A binder for this site on the metal-sulfur cluster assembly factor from Terriglobus faces a surface of mixed chemistry. The site is largely helical, and it sets methionine, leucine and alanine side chains, which favor burial, beside amides and charged groups, which need water or hydrogen-bond partners. The binder is a 117-residue nanobody, numbered sequentially along its chain rather than by an antibody scheme. All structures and binding effects described here are computed, not measured.

Target sequence: MLSEAEVLEALRVCYDPELRVNIVDMGRVQSVHVAVDTEAPGNDRRVKVTVDLLPREEQQDAMLSALITNRLLGIYQISRTTVNLLEEPAWSPERMSDAARRELSKQRGLIQLGN

Starting nanobody sequence: QVQLQESGGGLVQPGGSLRLSCAASGSLASVIASGWYRQAPGKQREPVAISIEGEAPKYAEPVKGRFTISRDNAQNKVYLQMNSLKPEDTAVYYCWLLERGSTTPSWGQGTQVTVSS

Modelled complex:
């Protein structure tokens, strides 16, 4: 069965369009939940996936939700994807991994942290 | 990968209207999301409108009620109708499309909109 860690890894190709950092290292993904999709036709081996996304900005949140959905639709084991945009907490730069911070430092001048 | 070209920008007086067009090099049948961003001189690029398949369009607060996103699948075009234009709408406008299976949007080259009396 497809694992939550495997789904999270699959999301690392989804990039924030303004920061150009993947959404996992950015800390936008709060959690991933994977469960067997018992309502899928003809086979109980497919899974439904829920991605809990921390909010940042309404239109960007919608765009990232589309990117996440599009990425997971390409995984044949996944029969349903739900992106759950959380009401709180809002994303903050403190959630970025060390890798994401190094990537932003390399880009220098693309953003100002804390803006 | 779809190639995009914006058109329909120009100089317009405050209160006027423009219709931006985004021509795609291929079919829109595989496009699950589309939208418009804009960038004013000296500012960061900001979202304007987004259309996601199966959902109502969303708009940035400064343009709500004035701008409308739409698309024409037969002509492979996405549109941004801009009414009641204001000087603060002056920017380069970029369209983007996200195809099914892609993790990177395709972006256009931009079209200049200038609102000045």
């Amino acid at each position: 069965m497809l694992s939550e860690a495997e789904v999270l890894e699959a999301l690392r190709v989804c990039y924030d369009p303004e920061l150009r950092v993947n959404i996992v290292d950015m800390g936008r993904v709060q959690s991933v939940h994977v469960a067997v999709d018992t309502e899928a036709p003809g086979n109980d081996r497919r899974v439904k996936v829920t991605v809990d996304l921390l909010p940042r900005e309404e239109q960007q949140d919608a765009m990232l939700s589309a990117l996440i959905t599009n990425r997971l639709l390409g995984i044949y084991q996944i029969s349903r994807t739900t992106v759950n945009l959380l009401e709180e907490p809002a994303w903050s730069p403190e959630r970025m991994s060390d890798a994401a911070r190094r990537e932003l430092s390399k880009q220098r001048g693309l953003i100002q942290l804390g803006n | 990968q779809v190639q995009l070209q914006e058109s329909g920008g120009g100089l317009v007086q405050p209160g006027g209207s423009l219709r931006l067009s985004c021509a795609a090099s291929g079919s829109l049948a595989s496009v699950i999301a589309s939208g418009w961003y804009r960038q004013a001189p000296g500012k960061q690029r900001e979202p304007v409108a987004i259309s996601i398949e199966g959902e109502a369009p969303k708009y940035a607060e400064p343009v709500k009620g004035r701008f409308t996103i739409s698309r024409d699948n037969a002509q492979n075009k996405v549109y941004l109708q801009m009414n009641s234009l204001k000087p603060e709408d002056t920017a380069v406008y970029y369209c983007w499309l996200l195809e099914r299976g892609s993790t990177t949007p395709s972006w256009g080259q931009g079209t200049q909109v200038t609102v000045s009396s």

In the starting model, the nanobody's CDR3 lies against target Met63, Ala66 and Leu67 and makes backbone hydrogen bonds with target Asn70. CDR2 and the adjoining framework meet target Gln59, Ala62 and Met63. Each trial is compared with the parent sequence, meaning the best design up to that point.

In trial 1, the CDR3 variant Trp96→Phe shows a loss in predicted affinity. The tryptophan rests against target Met63, whereas the variant cannot be placed on the target with confidence. The contacts therefore offer no explanation, and Trp96 stays.

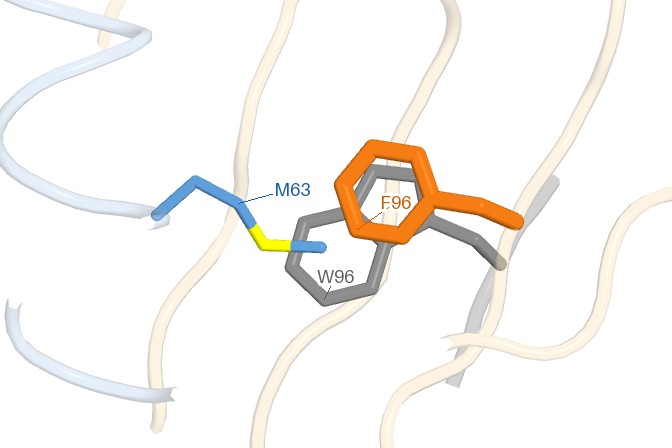
Trp96→Phe is shown beside target Met63, with the old side chain in gray, the new one in orange and the target in blue. In every panel, a dashed line is a polar contact in that particular model; the text counts only contacts that most of the models share.

In trial 2, pairing Leu98→Phe with Thr103→Ser in CDR3 is predicted to hinder binding. In the parent sequence, Leu98 covers target Ala66 and Leu67, and Thr103 meets target Val13 and Arg71. The variant, which adds bulk at one position and removes a methyl group at the other, has no reliable bound model. Neither substitution can be blamed individually, and both are dropped.

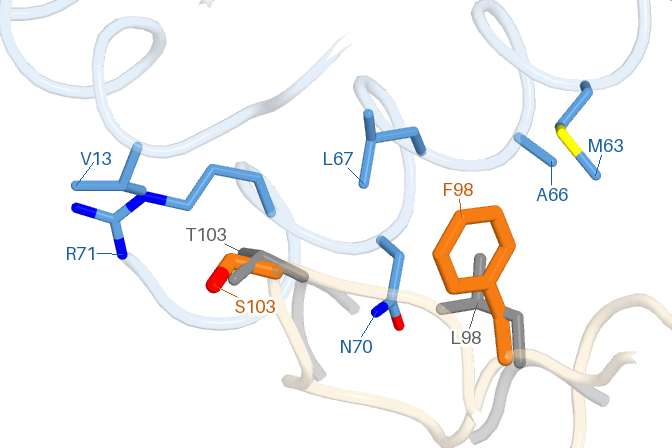
Leu98→Phe and Thr103→Ser are shown with target Val13, Met63, Ala66, Leu67, Asn70 and Arg71.

For Leu98→Glu, in trial 3, predicted binding to the target is lower. No dependable complex emerges, but a carboxylate against target Ala66 and Leu67 would plausibly shed water without finding a compensating partner. Leucine is retained.

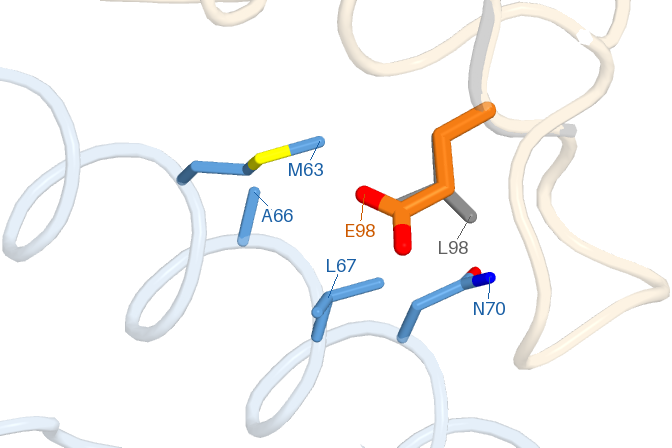
Leu98→Glu is laid onto the parent's pose, with target Met63, Ala66, Leu67 and Asn70.

Once Thr103→Pro is made in trial 4, the modelled interaction with the target is greatly strengthened. Proline touches the same target residues as threonine, Val13 and Arg71. Elsewhere, binder Ile50 gains a backbone hydrogen bond with target Gln59, and binder Pro105 leaves target Leu67. Since the local partners are unchanged, the benefit may come from replacing a hydroxyl-bearing side chain with a compact nonpolar ring that also restrains the loop. This variant becomes the parent sequence.

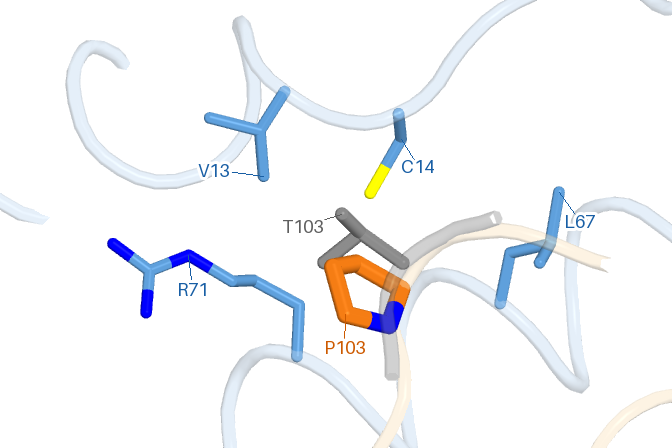
Thr103→Pro is shown with target Val13, Cys14, Leu67 and Arg71.

Computed affinity following Leu98→Val, in trial 5, turns out much lower. The shorter valine keeps target Leu67 but no longer reaches Ala66. New contacts from binder Pro105 to target Leu67 and from binder Trp107 to target Met63 do not compensate. Position 98 appears to need reach as well as hydrophobicity, and the substitution is discarded.

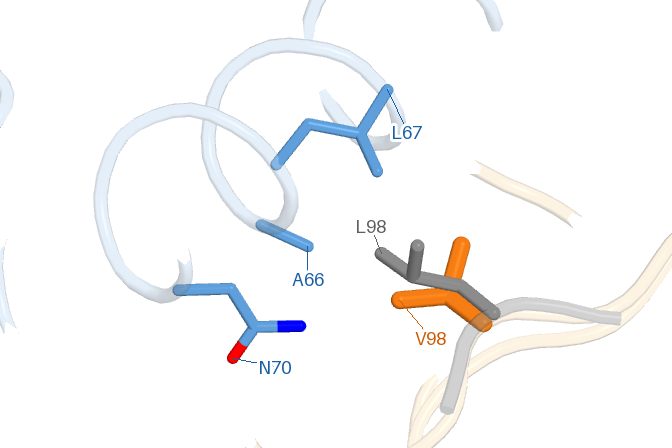
Leu98→Val is shown with target Ala66, Leu67 and Asn70.

In trial 6, variant Leu98→Ser shows a large loss in predicted affinity. Its placement on the target is uncertain, but a small polar side chain would presumably leave target Ala66 and Leu67 uncovered. Leucine again stays.

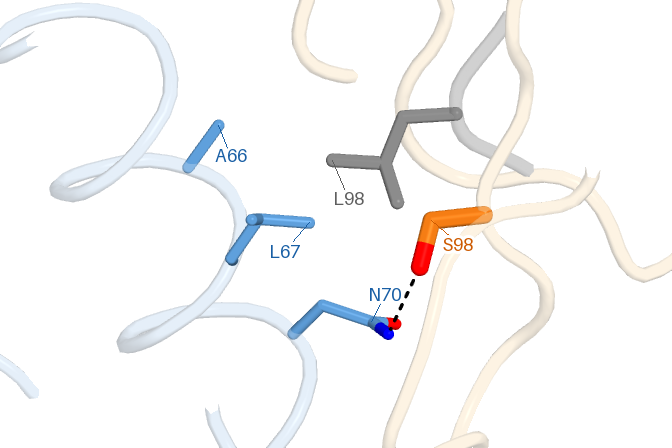
Leu98→Ser is shown with target Ala66, Leu67 and Asn70.

In trial 7, Pro105→Gln in CDR3 is expected to hinder binding severely. Glutamine still touches target Met63, as proline does. Binder Tyr37 gains contact with target Met63 and binder Leu98 with target Asn70, while the backbone hydrogen bond between binder Ile50 and target Gln59 disappears. These shifts hardly explain so large a loss, which may instead reflect a role for proline in shaping the loop. Pro105 is kept.

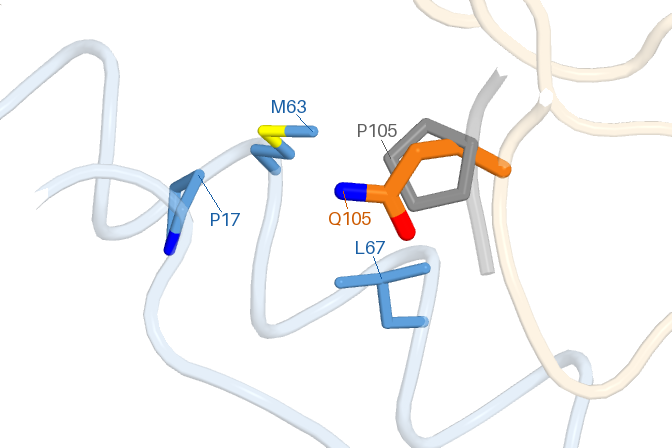
Pro105→Gln is shown with target Pro17, Met63 and Leu67.

For Ile50→Leu in CDR2, in trial 8, modelled binding is much lower. Isoleucine spans target Gln59, Ala62 and Met63 and makes a backbone hydrogen bond with Gln59. Leucine loses both that bond and the Met63 contact, and binder Lys58 no longer lies against target Glu58. Because the two side chains are isomers, shape is the likely cause. Ile50 remains.

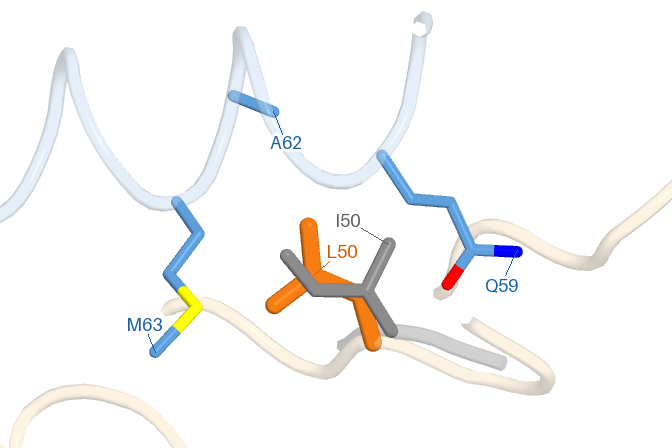
Ile50→Leu is shown with target Gln59, Ala62 and Met63.

Once Lys58→Gly is made in CDR2, in trial 9, the predicted interaction is badly undermined. The lysine lies along target Glu58 and Ala62 and forms a salt bridge with Glu58, whereas glycine only grazes target Gln59. Binder Val48 and Ala49 also lose their backbone hydrogen bonds with Gln59, although binder Tyr59 gains one. Lost packing, lost charge pairing and a looser backbone could all contribute, and the lysine is retained.

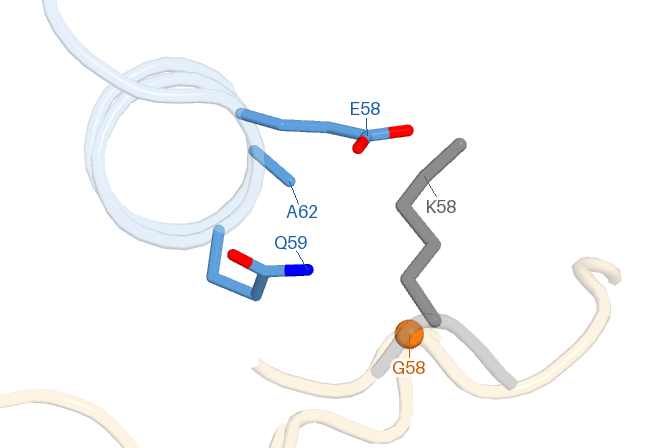
Lys58→Gly is shown with target Glu58, Gln59 and Ala62.

Predicted affinity following Ser102→Asp and Pro105→Arg, in trial 10, turns out much lower. In the parent sequence, Ser102 makes a backbone hydrogen bond with target Asn70, and Pro105 sits on target Met63. The variant yields no trustworthy complex. New charges in CDR3 may be costly near nonpolar surface, as may the loss of proline, but the effects cannot be separated. Neither substitution is kept.

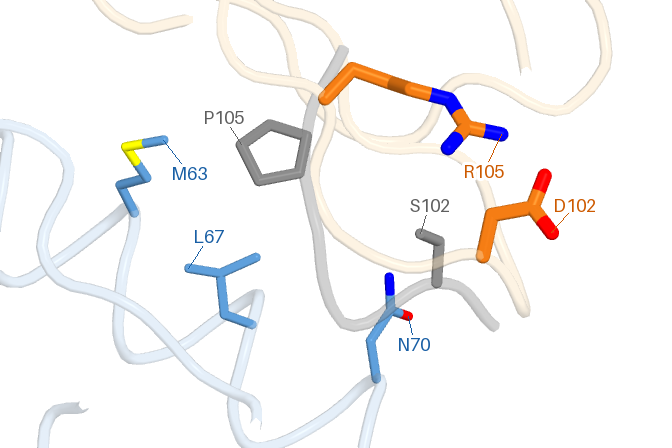
Ser102→Asp and Pro105→Arg are laid onto the parent's pose, with target Met63, Leu67 and Asn70.

In trial 11, the CDR2 variant Tyr59→Ile shows essentially no change in predicted affinity. Both residues only brush target Gln59, which suggests that the aromatic ring contributes little to the interface. The parent sequence keeps its tyrosine.

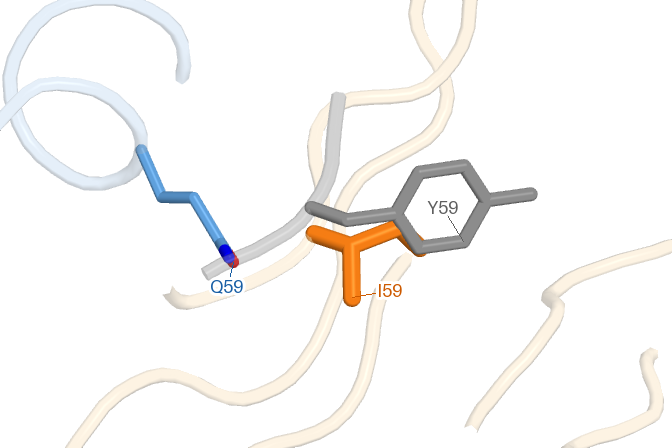
Tyr59→Ile is shown with target Gln59.

In trial 12, Pro103→Gly is predicted to hinder binding. Packing against target Val13 and Arg71 gives way to glancing contact with those residues and with target Cys14 and Leu67. A backbone hydrogen bond with target Gln59 also shifts from binder Ile50 to binder Tyr59. Glycine probably supplies too little surface and too much flexibility, and proline stays.

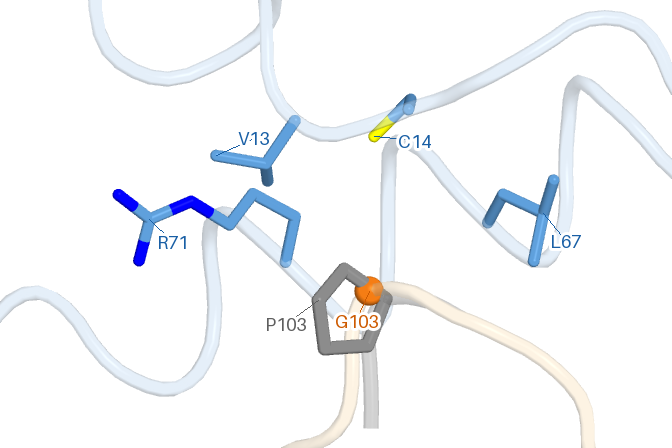
Pro103→Gly is shown with target Val13, Cys14, Leu67 and Arg71.

For Pro103→Asn, in trial 13, computed binding is much lower. The variant has no well-defined position on the target and is dropped. Asparagine and threonine both fall far short of proline while glycine loses less, so a polar side chain near target Val13 may cost more than having no side chain.

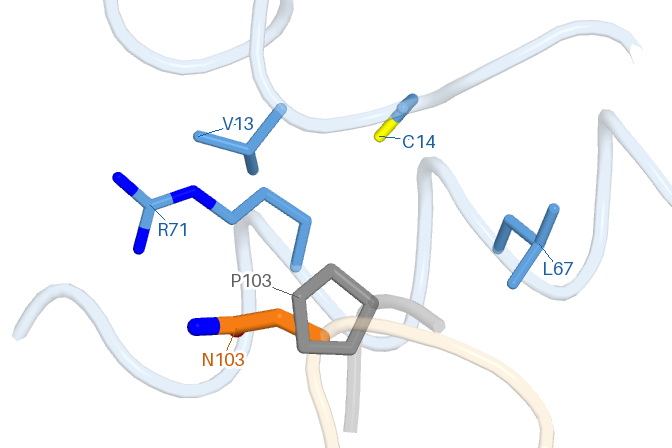
Pro103→Asn is shown with target Val13, Cys14, Leu67 and Arg71.

Once Ile50→Val is made in trial 14, the modelled interaction is undermined. Valine still touches target Gln59 but loses Ala62 and Met63, and binder residues 48 to 50 give up their backbone hydrogen bonds with Gln59. The penalty is milder than with leucine, which suggests that β-branching helps but that isoleucine's extra carbon also matters. The parent sequence is unchanged.

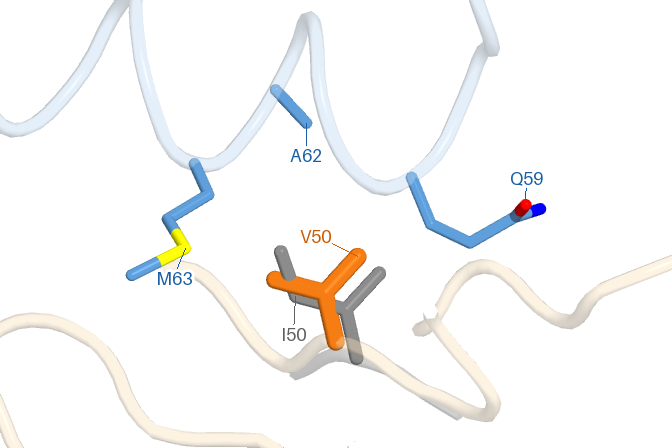
Ile50→Val is shown with target Gln59, Ala62 and Met63.

In trial 15, combining Ile52→Val in CDR2 with Ser102→Ile in CDR3 is predicted to help binding. Val52 only skims target Ala62, against which isoleucine packs, while Ile102 preserves the backbone hydrogen bond with target Asn70. Binder Tyr37, Leu98 and Pro105 gain contacts with target Glu18, Asn70 and Leu67, respectively, although binder Lys58 loses its salt bridge with target Glu58. The gain may come from a resettling of the interface, and neither substitution can be credited alone. Both enter the parent sequence.

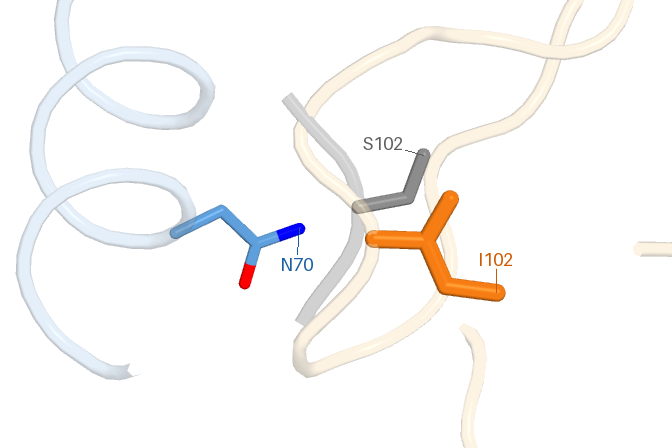
Ser102→Ile is shown with target Asn70.

Computed affinity following Ile32→Pro in CDR1, in trial 16, turns out about the same. Isoleucine rests on target Asn70, which proline scarcely reaches, and binder Pro105 loses contact with target Met63. Neither contact seems decisive here, and Ile32 is retained.

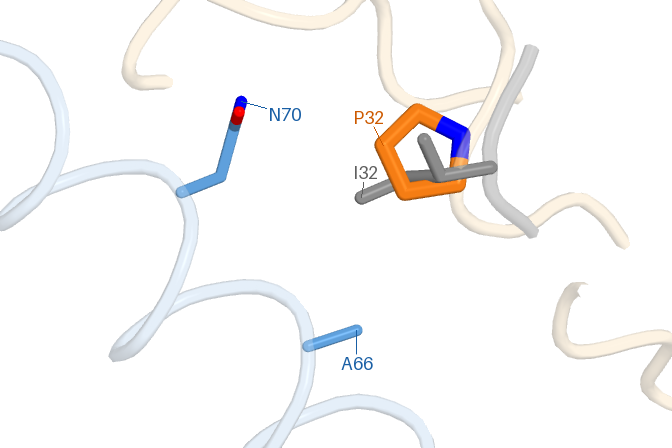
Ile32→Pro is shown with target Ala66 and Asn70.

In trial 17, variant Trp96→Phe, now made alongside Val52, Ile102 and Pro103, shows a gain in predicted affinity. The smaller aromatic ring keeps the contact with target Met63. Binder Pro47, Val52 and Lys58 gain packing against target Gln60, Ala62 and Gln59, respectively. In exchange, binder Tyr37 leaves target Glu18, and binder Val48 and Ala49 lose their backbone hydrogen bonds with target Gln59. The same substitution is unfavorable in trial 1, so phenylalanine may permit a closer fit only with the intervening changes in place. It is carried forward.

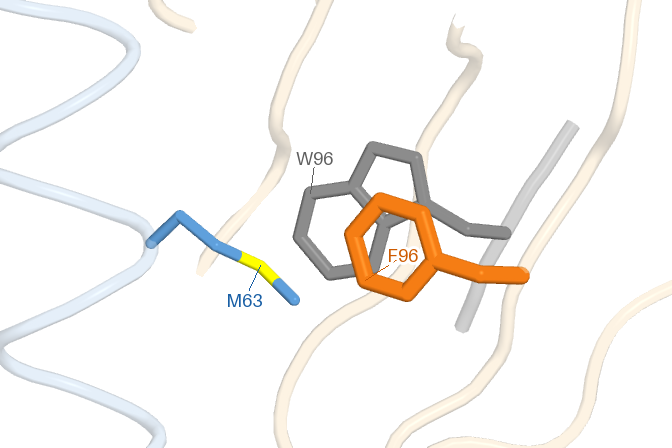
Trp96→Phe is shown with target Met63.

In trial 18, Ile50→Met together with the reversion Phe96→Trp is expected to hinder binding severely. Methionine adds target Ala62 to isoleucine's contacts with Gln59 and Met63, and tryptophan stays on Met63. The contacts given up in trial 17 return, but binder Pro47 and Val52 lose target Gln60 and Ala62, and a salt bridge between binder Lys64 and target Glu58 breaks. The loss exceeds the preceding gain, hinting that the flexible methionine adds a cost of its own. Both substitutions are rejected.

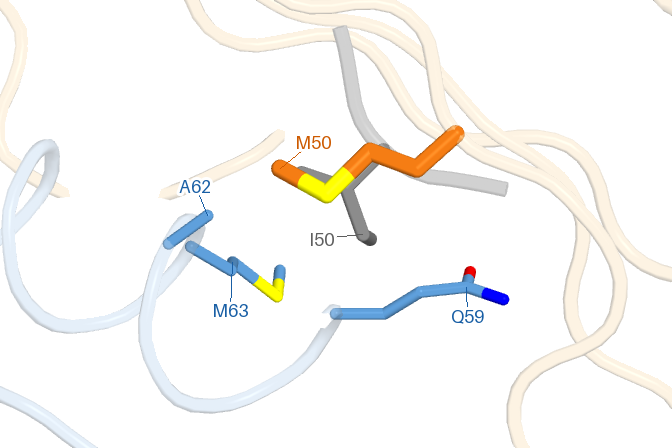
Ile50→Met is shown with target Gln59, Ala62 and Met63.

For Phe96→Thr with Pro105→Ala, in trial 19, predicted binding is lower. In the parent sequence, Phe96 covers target Met63 and Pro105 covers target Leu67, whereas both smaller replacements make only marginal contact with Met63. Reduced burial of this nonpolar patch is a likely cause, though each substitution's share is unknown. Neither is adopted.

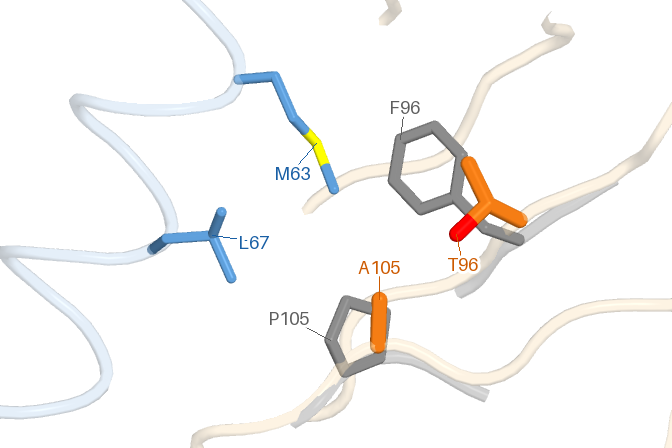
Phe96→Thr and Pro105→Ala are shown with target Met63 and Leu67.

The best design overall comes from trial 17. It carries Ile52→Val, Trp96→Phe, Ser102→Ile and Thr103→Pro, has a confidently modelled interface, and is predicted to bind far better than the starting nanobody.

Final nanobody sequence: QVQLQESGGGLVQPGGSLRLSCAASGSLASVIASGWYRQAPGKQREPVAISVEGEAPKYAEPVKGRFTISRDNAQNKVYLQMNSLKPEDTAVYYCFLLERGIPTPSWGQGTQVTVSS

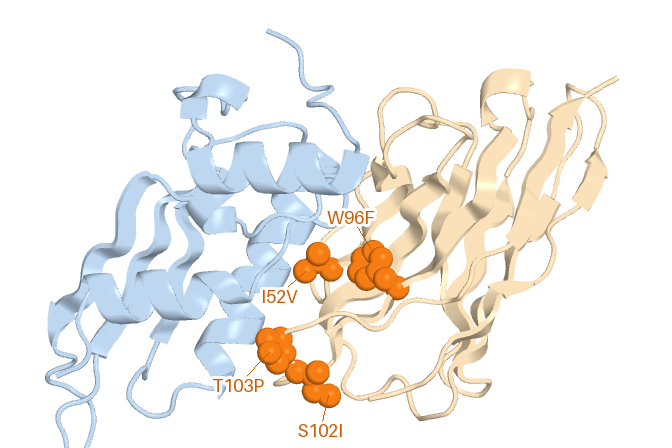
The whole final complex is shown with the target in pale blue, the binder in pale orange and the side chains that differ from the start as orange spheres.

For this target, the predictions favor closely fitted nonpolar side chains along the helical surface from Gln59 to Arg71. On the binder, they favor isoleucine at 50 against target Gln59 and Met63, leucine at 98 across target Ala66 and Leu67, and prolines at 103 and 105 against target Arg71 and Leu67. An aromatic ring suits binder position 96 over target Met63, with phenylalanine preferred only in the later sequence.

Around this core, the favored model keeps backbone hydrogen bonds from binder residues 99, 101 and 102 to target Asn70, and places binder Lys58 and Lys64 beside target Glu58. Binder Val52 and Ile102 are supported only as a pair, while positions 32 and 59 each tolerate the one replacement tried. The predictions argue against polar or charged residues at binder positions 98, 103 and 105, against shortening or reshaping the side chains at 50 and 98, and against glycine at 58 or 103.